# Mutating a minibinder against 7,8-dihydroneopterin aldolase

The target is 7,8-dihydroneopterin aldolase, a folate biosynthesis enzyme, from unclassified Acidobacteriota.

Target sequence: MTAATGRRPMDKILISGIDCVTAIGVTPEERTMKQRLSIDIEIWTDISRAAQHDSLKDALDYSKVAGVAMEVCRSRDFHLIETVAELTAGRILSDFPTRQVRILVRKISPVLEPRVNYVSVEIIRSR

The target's site includes strand residues Asp19, Val21, Gln35 and Arg36, the stretch from Thr32 to Lys34, and a loop from Ser109 to Arg115. The 75-residue minibinder meets it with two helices.

Starting design: GERVNLTGGRTFPDLAAEARYLRAILRRLREYRRENFGDYKRQLSPAEFRATVRSYRRRYRAVLARYRELRRRLA

Computed backbone of the complex, before any changes:
């Protein structure tokens, strides 16, 4: 039935729990206080070539992907975690062999009433 | 009672509600410190970490001072 679609499931790589400290918040005092963020990145990419050759040169470099998130987190002050997510997604789509990425950014233990363990934004972006 | 706007558009029906909120925020600030300062010390330069601690203390004191003022008015 669906064999005629021409579309195959795409492999993905997950990098979870990238831990960074970010100058983020509406006021300068909040930005100096900082906020711990946890970032997950899902990248849709074909992993078959790297697997067939068992070769690092054909593989997505996970440390560079995590490094992009860290660079974004440290690049400037932010008001919103939405902006951190958007910039991270754009950088990954630009720098890596993928057409689709999911970014999940969590503020860990925010100063918020009522109490929550985290507040997050999740985006999916394609090119 | 009328709303008291203390931070970024938050409103309160009366001073007692604001006092309860500030008491909760003091607790959340202590939790924030407990949960984050270990990682901050690891990830930030010493100068950045000291600035973060000063900013945290300043906010904590400001919230505490307002809370104490409301408690005096409600007594």
């Amino acid at each position: 039935m669906t064999a005629a679609t021409g579309r195959r499931p795409m492999d993905k790589i997950l990098i979870s729990g990238i831990d960074c400290v970010t100058a983020i918040g509406v006021t300068p005092e909040e930005r100096t206080m900082k906020q711990r963020l946890s970032i997950d990145i899902e990248i849709w990419t074909d992993i078959s070539r790297a697997a067939q050759h068992d070769s690092l040169k054909d593989a997505l470099d996970y440390s560079k992907v995590a490094g992009v998130a860290m660079e974004v987190c440290r690049s400037r002050d932010f008001h919103l975690i939405e902006t951190v997510a958007e910039l991270t997604a754009g950088r990954i789509l630009s720098d890596f062999p993928t057409r689709q990425v999911r970014i999940l950014v969590r503020k860990i233990s925010p100063v918020l009433e009522p109490r929550v363990n985290y507040v997050s934004v999740e985006i999916i972006r394609s090119r | 009672g009328e709303r008291v706007n203390l931070t970024g558009g938050r409103t309160f029906p009366d001073l007692a509600a604001e006092a309860r909120y500030l008491r909760a925020i003091l607790r959340r600030l202590r939790e924030y410190r407990r949960e984050n300062f270990g990682d901050y010390k690891r990830q930030l330069s010493p100068a950045e970490f000291r600035a973060t601690v000063r900013s945290y203390r300043r906010r904590y004191r400001a919230v505490l001072a307002r809370y104490r003022e409301l408690r005096r008015r409600l007594a």

All structures and binding changes here are a computer model's predictions, and none is measured. Each round mutates the running best, initially the starting design.

## Round 1: R28W

Problem: Arg28, on the binder's first helix, forms a salt bridge with target Glu113 and lies against Val111 and the similarly charged Arg115. What does tryptophan do here?

Solution: Computed binding goes down, and the starting design stays. The variant has no reliable pose, but losing the salt bridge while adding a bulky ring probably outweighs any relief from repulsion.

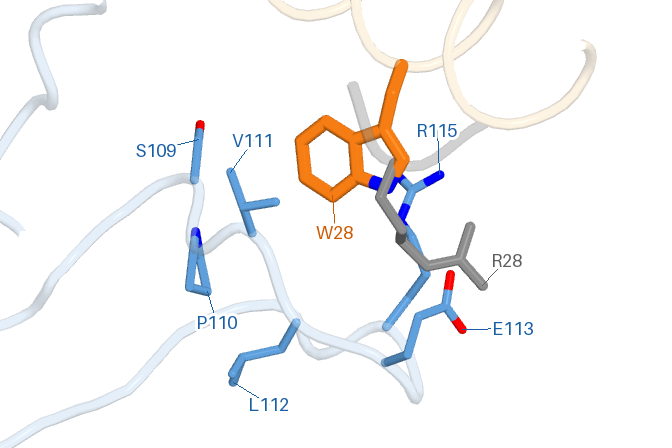
R28W beside target Ser109 to Glu113 and Arg115, with the old side chain gray, the new one orange and target residues blue. In every panel, a dashed line is a polar contact in that particular model; only those that persist from model to model count as bonds in the text.

## Round 2: S55W

Problem: Ser55, on the binder's second helix, touches target Thr32 and Met33 and hydrogen-bonds to the Glu29 backbone. How does tryptophan compare?

Solution: Predicted affinity is lower, so serine remains. The new contacts are uncertain, though a position this near the target's backbone may lack room for an indole ring.

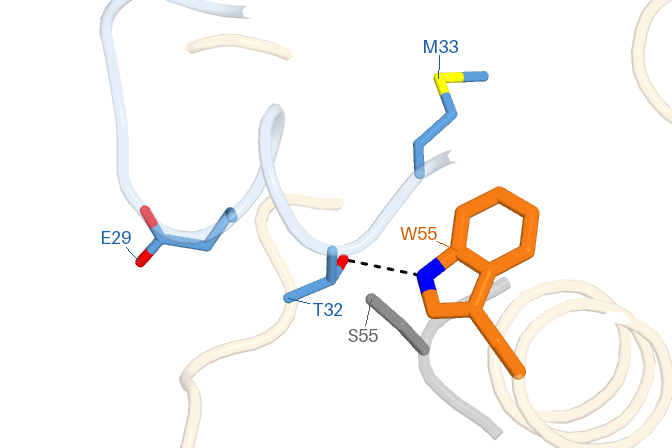
S55W with target Glu29, Thr32 and Met33.

## Round 3: A51L

Problem: Binder Ala51, on the second helix, only grazes target Thr32. What follows from lengthening it to leucine?

Solution: Computed binding is about the same, and the mutation is not kept. Leucine also just brushes Thr32, suggesting a position on the interface's fringe.

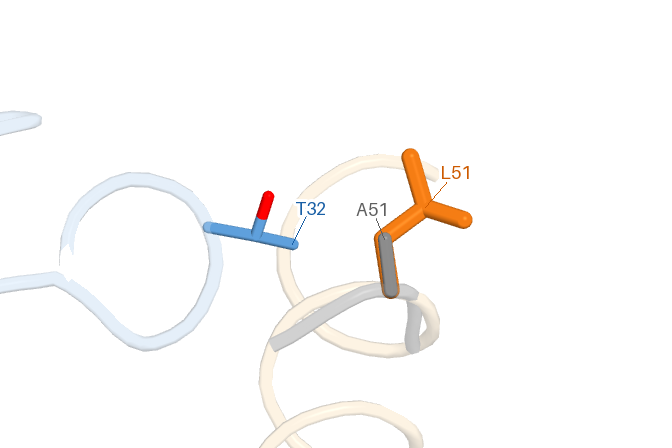
A51L with target Thr32.

## Round 4: E35F and L44F

Problem: Binder Glu35, on the first helix, rests against target Ser109, while binder Leu44, in the connecting loop, contacts target Val21 and Lys34. What if both become phenylalanine?

Solution: The pair is predicted to destabilize the complex greatly and is dropped. No dependable pose emerges. The rigid rings may fit poorly, but neither can be blamed individually.

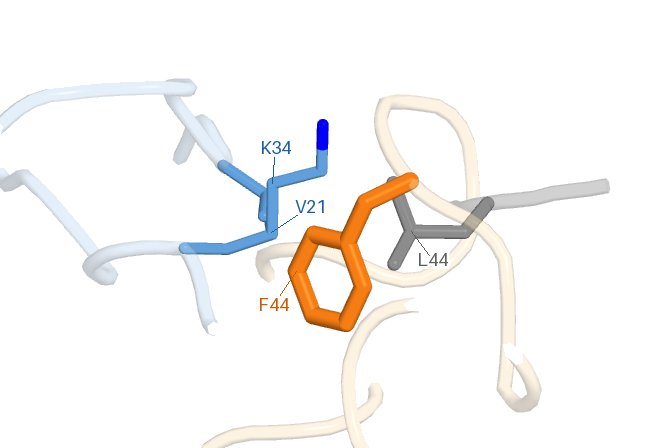
L44F with target Val21 and Lys34, the variant overlaid on the earlier design's pose.

## Round 5: R59L

Problem: Arg59, on the binder's second helix, lies against target Met33. How does leucine fare beside this nonpolar neighbor?

Solution: Computed binding goes down, so arginine stays. Leucine cannot be placed confidently, but its shorter, branched chain may lack the necessary reach.

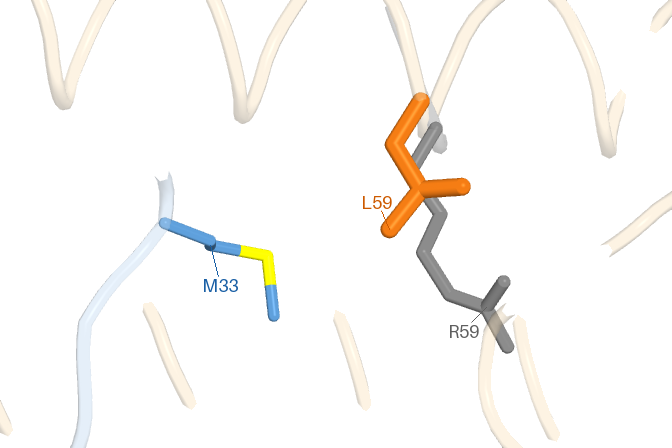
R59L with target Met33.

## Round 6: R28S and Q43L

Problem: Binder Arg28 contacts target Val111, Glu113 and Arg115. Binder Gln43, late in the first helix, hydrogen-bonds to target Asp19 and touches Val21. What do serine and leucine, respectively, change?

Solution: Predicted affinity barely moves, and the pair is set aside. Ser28 bonds to the backbone of target Pro110 and Leu112, while Leu43 touches Asp19 and Val21 without a hydrogen bond. Contacts elsewhere both appear and vanish, so gains and losses may cancel.

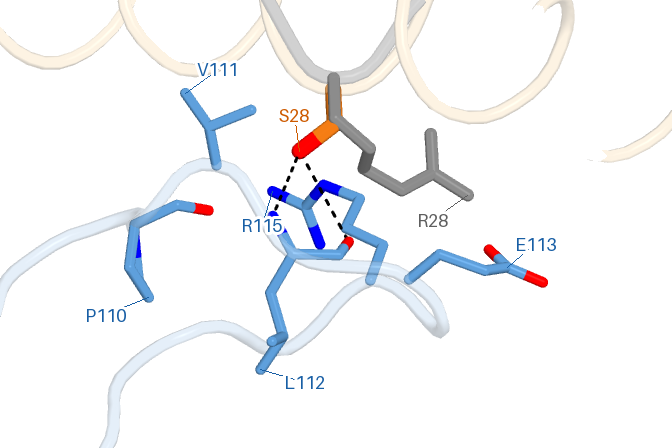
R28S with target Pro110 to Glu113 and Arg115.

## Round 7: T52E

Problem: Binder Thr52, on the second helix, touches target Met33 and hydrogen-bonds to the Thr32 backbone. What happens with glutamate?

Solution: The mutation is predicted to destabilize the complex and is discarded. Its pose is uncertain, but glutamate is longer, charged and unable to donate a hydrogen bond as threonine does, any of which could matter.

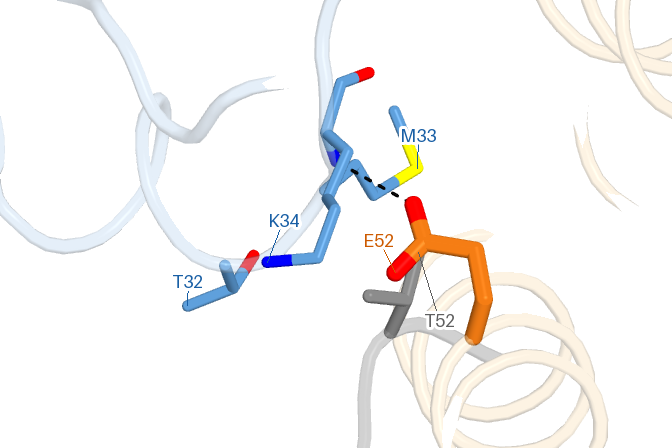
T52E with target Thr32, Met33 and Lys34.

## Round 8: D39T

Problem: Binder Asp39, on the first helix, forms a salt bridge with target Arg36 and sits near the negative Asp19. What is the net effect of threonine?

Solution: Computed binding goes up sharply, making this the running best. Thr39 fits against both target residues and hydrogen-bonds to each, and binder Asn36 gains bonds to target Gln35 and the Arg36 backbone. A compact, neutral side chain probably removes the repulsion while its hydroxyl serves both charges.

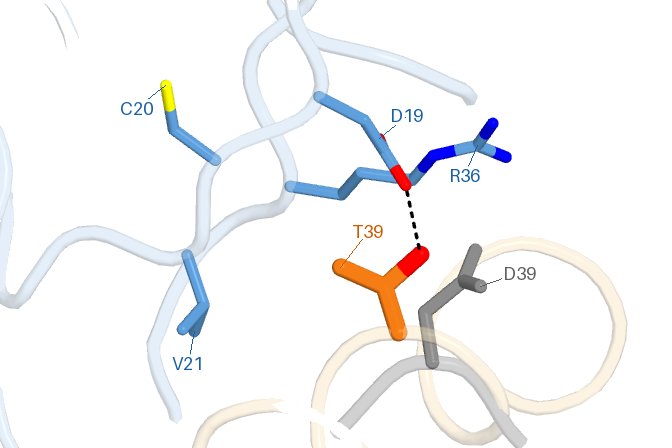
D39T with target Asp19, Cys20, Val21 and Arg36.

## Round 9: R59K

Problem: In the running best, binder Arg59 only skims target Glu29, Met33 and Val111. Does lysine make a difference?

Solution: Predicted affinity is essentially unchanged, so arginine stays. Lysine settles against Glu29 and Met33, and either long, positive side chain seems acceptable.

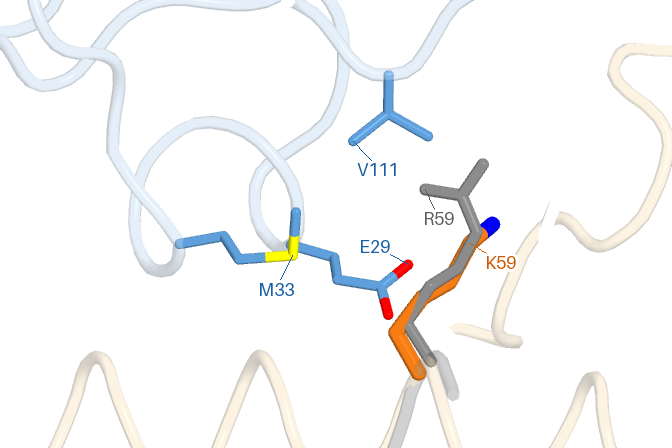
R59K with target Glu29, Met33 and Val111.

## Round 10: R28S

Problem: Binder Arg28 now touches target Val111, Leu112 and Arg115 and retains its salt bridge to Glu113. What does serine alone do?

Solution: Predicted affinity is higher, and R28S joins D39T in the running best. Serine keeps the Val111 contact and hydrogen-bonds to the backbone of target Pro110 and Leu112. These bonds, with less repulsion from Arg115, likely outweigh the lost salt bridge. Round 6 differs in both Q43L and residue 39, so either could explain the contrast.

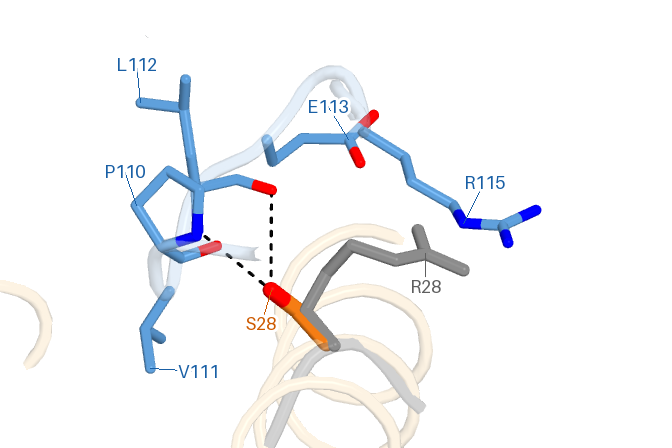
R28S with target Pro110 to Glu113 and Arg115.

## Round 11: E35D and Y40E

Problem: Binder Glu35 touches target Ser109 and bonds through its own backbone to Arg36. Binder Tyr40, also on the first helix, covers target Val21 and Lys34 to Arg36, bonding to that stretch's backbone. What if they become aspartate and glutamate?

Solution: Computed binding goes down steeply, and neither is kept. There is no trustworthy pose. A charge replacing the ring over Val21 may be costly, though shortening residue 35 could contribute.

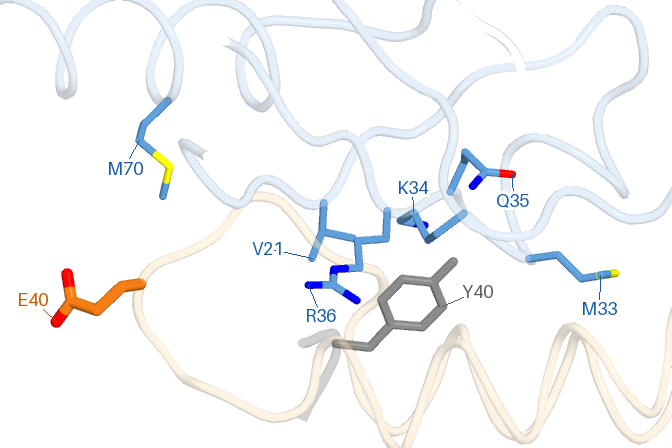
Y40E with target Val21, Met33 to Arg36 and Met70, the variant overlaid on the earlier design's pose.

## Round 12: Y32Q and N36L

Problem: On the binder's first helix, Tyr32 touches target Met33 and Val111 and bonds to the Met33 and Lys34 backbone. Binder Asn36 bonds to target Gln35 and the backbone of Arg36 and Ile108. How do glutamine and leucine compare?

Solution: Predicted affinity is far lower, so the running best stands. Gln32 scarcely reaches the target, Leu36 makes no stable contact, and contacts along the target's Val111 loop shift. Losing aromatic packing and hydrogen bonds together probably loosens the interface's center.

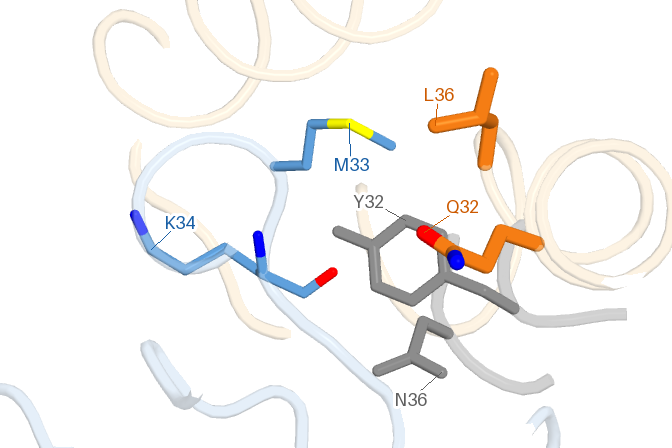
Y32Q and N36L with target Met33 and Lys34, the old binder overlaid on the new pose.

## Round 13: S28V and T39W

Problem: Binder Ser28 bonds to the backbone of target Pro110 and Leu112, and binder Thr39 to target Asp19 and Arg36. What do valine and tryptophan bring?

Solution: Together they are predicted to destabilize the complex severely, and both are rejected. Their placement is unresolved. Each removes a bonding hydroxyl and adds bulk, so either may be responsible.

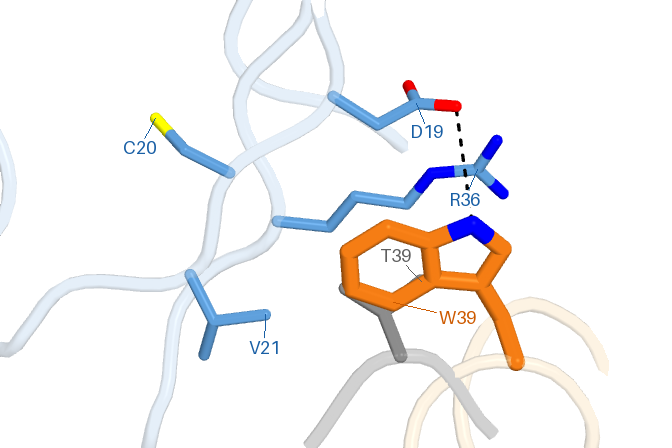
T39W with target Asp19, Cys20, Val21 and Arg36.

## Round 14: L29R and Q43A

Problem: Binder Leu29, on the first helix, meets target Val111. Binder Gln43 touches target Cys20 and Val21 and bonds to the Asp19 and Val21 backbone. What follows from arginine and alanine?

Solution: Computed binding goes far down, and the pair is dropped. With no reliable pose, plausible causes are a charge beside nonpolar Val111 and lost contacts at position 43.

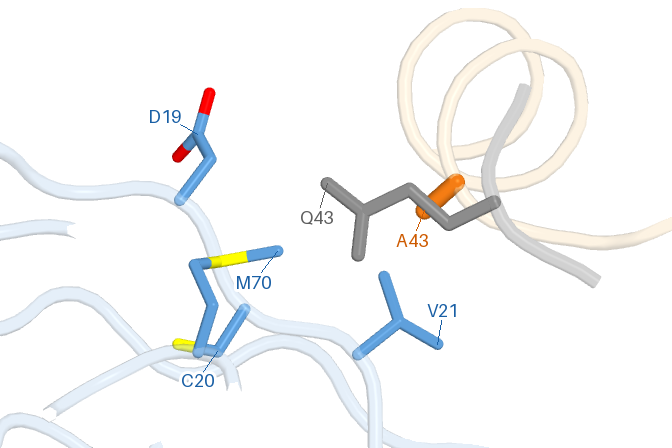
Q43A with target Asp19, Cys20, Val21 and Met70.

## Round 15: Y32Q and T39H

Problem: Binder Tyr32 spans target Met33 and Val111, while binder Thr39 contacts target Asp19, Val21 and Arg36. How do glutamine and histidine perform?

Solution: Predicted affinity is much lower, so neither carries forward. Gln32 bonds to target Gln35 and the Ser109 backbone, and His39 still bonds to Asp19 and Arg36. However, their packing against Met33 and Val21 is gone, and binder Glu35 and Asn36 lose hydrogen bonds. Polar contacts apparently cannot replace a close fit, although each mutation's share is unknown.

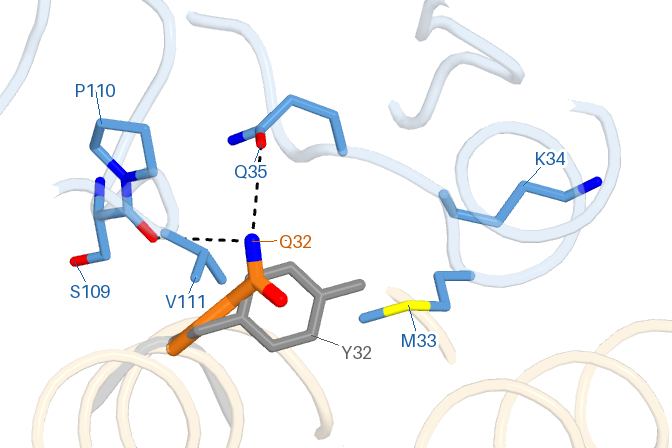
Y32Q with target Met33 to Gln35 and Ser109 to Val111.

## Round 16: Y40L and S55A

Problem: Binder Tyr40 covers target Val21 and bonds to the backbone from Lys34 to Arg36. Binder Ser55 touches target Thr32 and Met33 and bonds to the Glu29 backbone. What happens with leucine and alanine?

Solution: Computed binding goes up, and both enter the running best. Leu40 lies against target Val21, Lys34 and Arg36, and Ala55 against Thr32. Hydrogen bonds are lost, so the contacts do not explain the gain. Burying fewer polar groups may help, but neither mutation is tested alone.

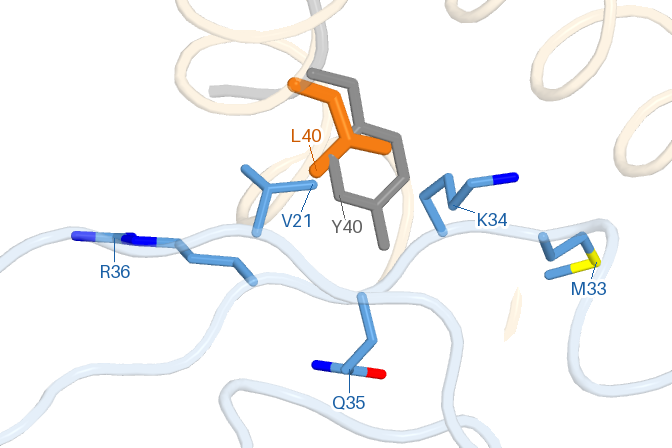
Y40L with target Val21 and Met33 to Arg36.

## Round 17: E35N and Q43V

Problem: Binder Glu35 contacts target Ser109 and Arg36, while binder Gln43 touches target Val21 and bonds to the Asp19 backbone. What do asparagine and valine change?

Solution: Computed binding holds roughly level, and the pair is not adopted. Asn35 adds a hydrogen bond to Ser109, while Val43 keeps Val21 but loses the Asp19 bond, perhaps an even trade.

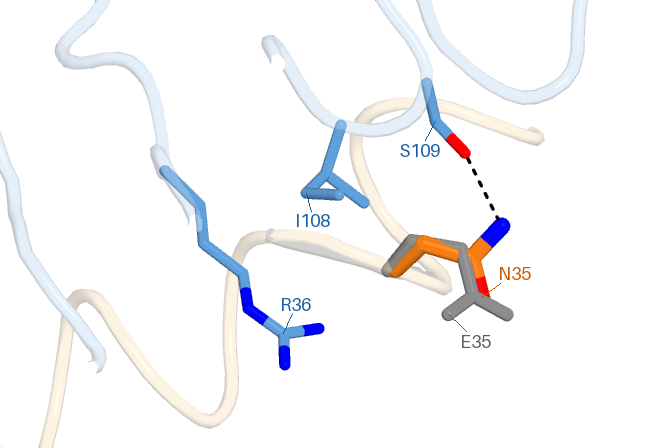
E35N with target Arg36, Ile108 and Ser109.

## Round 18: E31D

Problem: Binder Glu31, on the first helix, leans against target Arg115 in a salt bridge. What does the shorter aspartate do?

Solution: Predicted affinity is about equal, so glutamate stays. Aspartate preserves the salt bridge without the packing, suggesting that length matters little here.

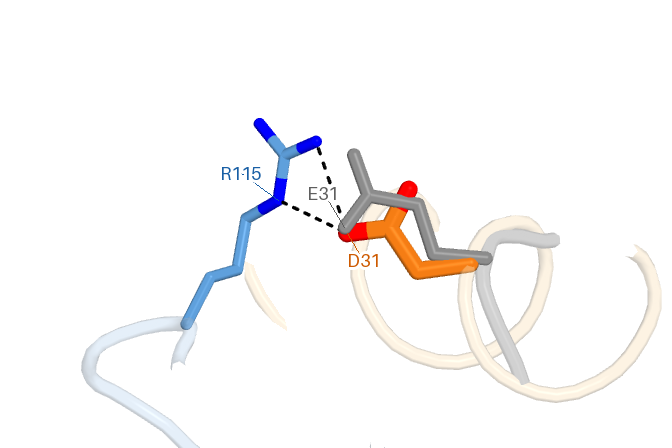
E31D with target Arg115.

## The final design

The best design overall carries R28S, D39T, Y40L and S55A, and its predicted affinity is far higher than the starting design's. Its interface is modelled with confidence.

Final sequence: GERVNLTGGRTFPDLAAEARYLRAILRSLREYRRENFGTLKRQLSPAEFRATVRAYRRRYRAVLARYRELRRRLA

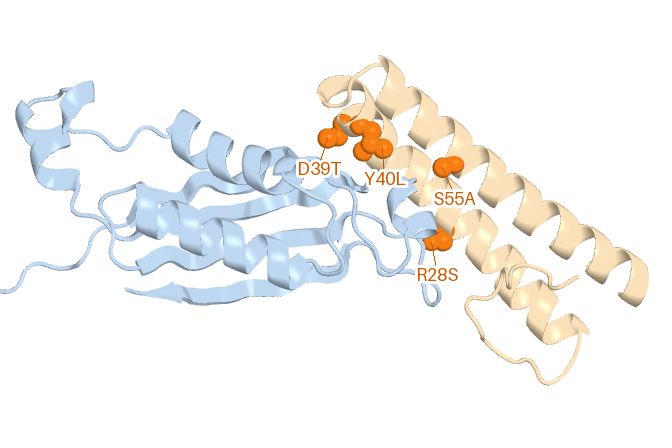
The whole final complex, with the target pale blue, the binder pale orange and side chains that differ from the start as orange spheres.

## What this target wants from a binder

The predictions favor small hydroxyl side chains at two points on the binder's first helix: threonine at 39, between target Asp19 and Arg36, and serine at 28, against the backbone of target Pro110 and Leu112. Each replaces a residue lying near a like charge, and each is supported by a single mutation.

Paired mutations give less direct support for binder Tyr32 across target Met33 and Val111, a hydrogen-bonding Asn36, and leucines at 29 and 40 against target Val111 and Val21. On the second helix, the predictions favor threonine at 52, a small residue at 55 and a long, positive one at 59. Binder position 31 accepts either acid, and 51 accepts alanine or leucine.

The predictions argue against tryptophan at binder positions 28 and 55, glutamate at 52 and leucine at 59. More tentatively, they disfavor charges at 29 and 40 and rings at 35, 39 and 44.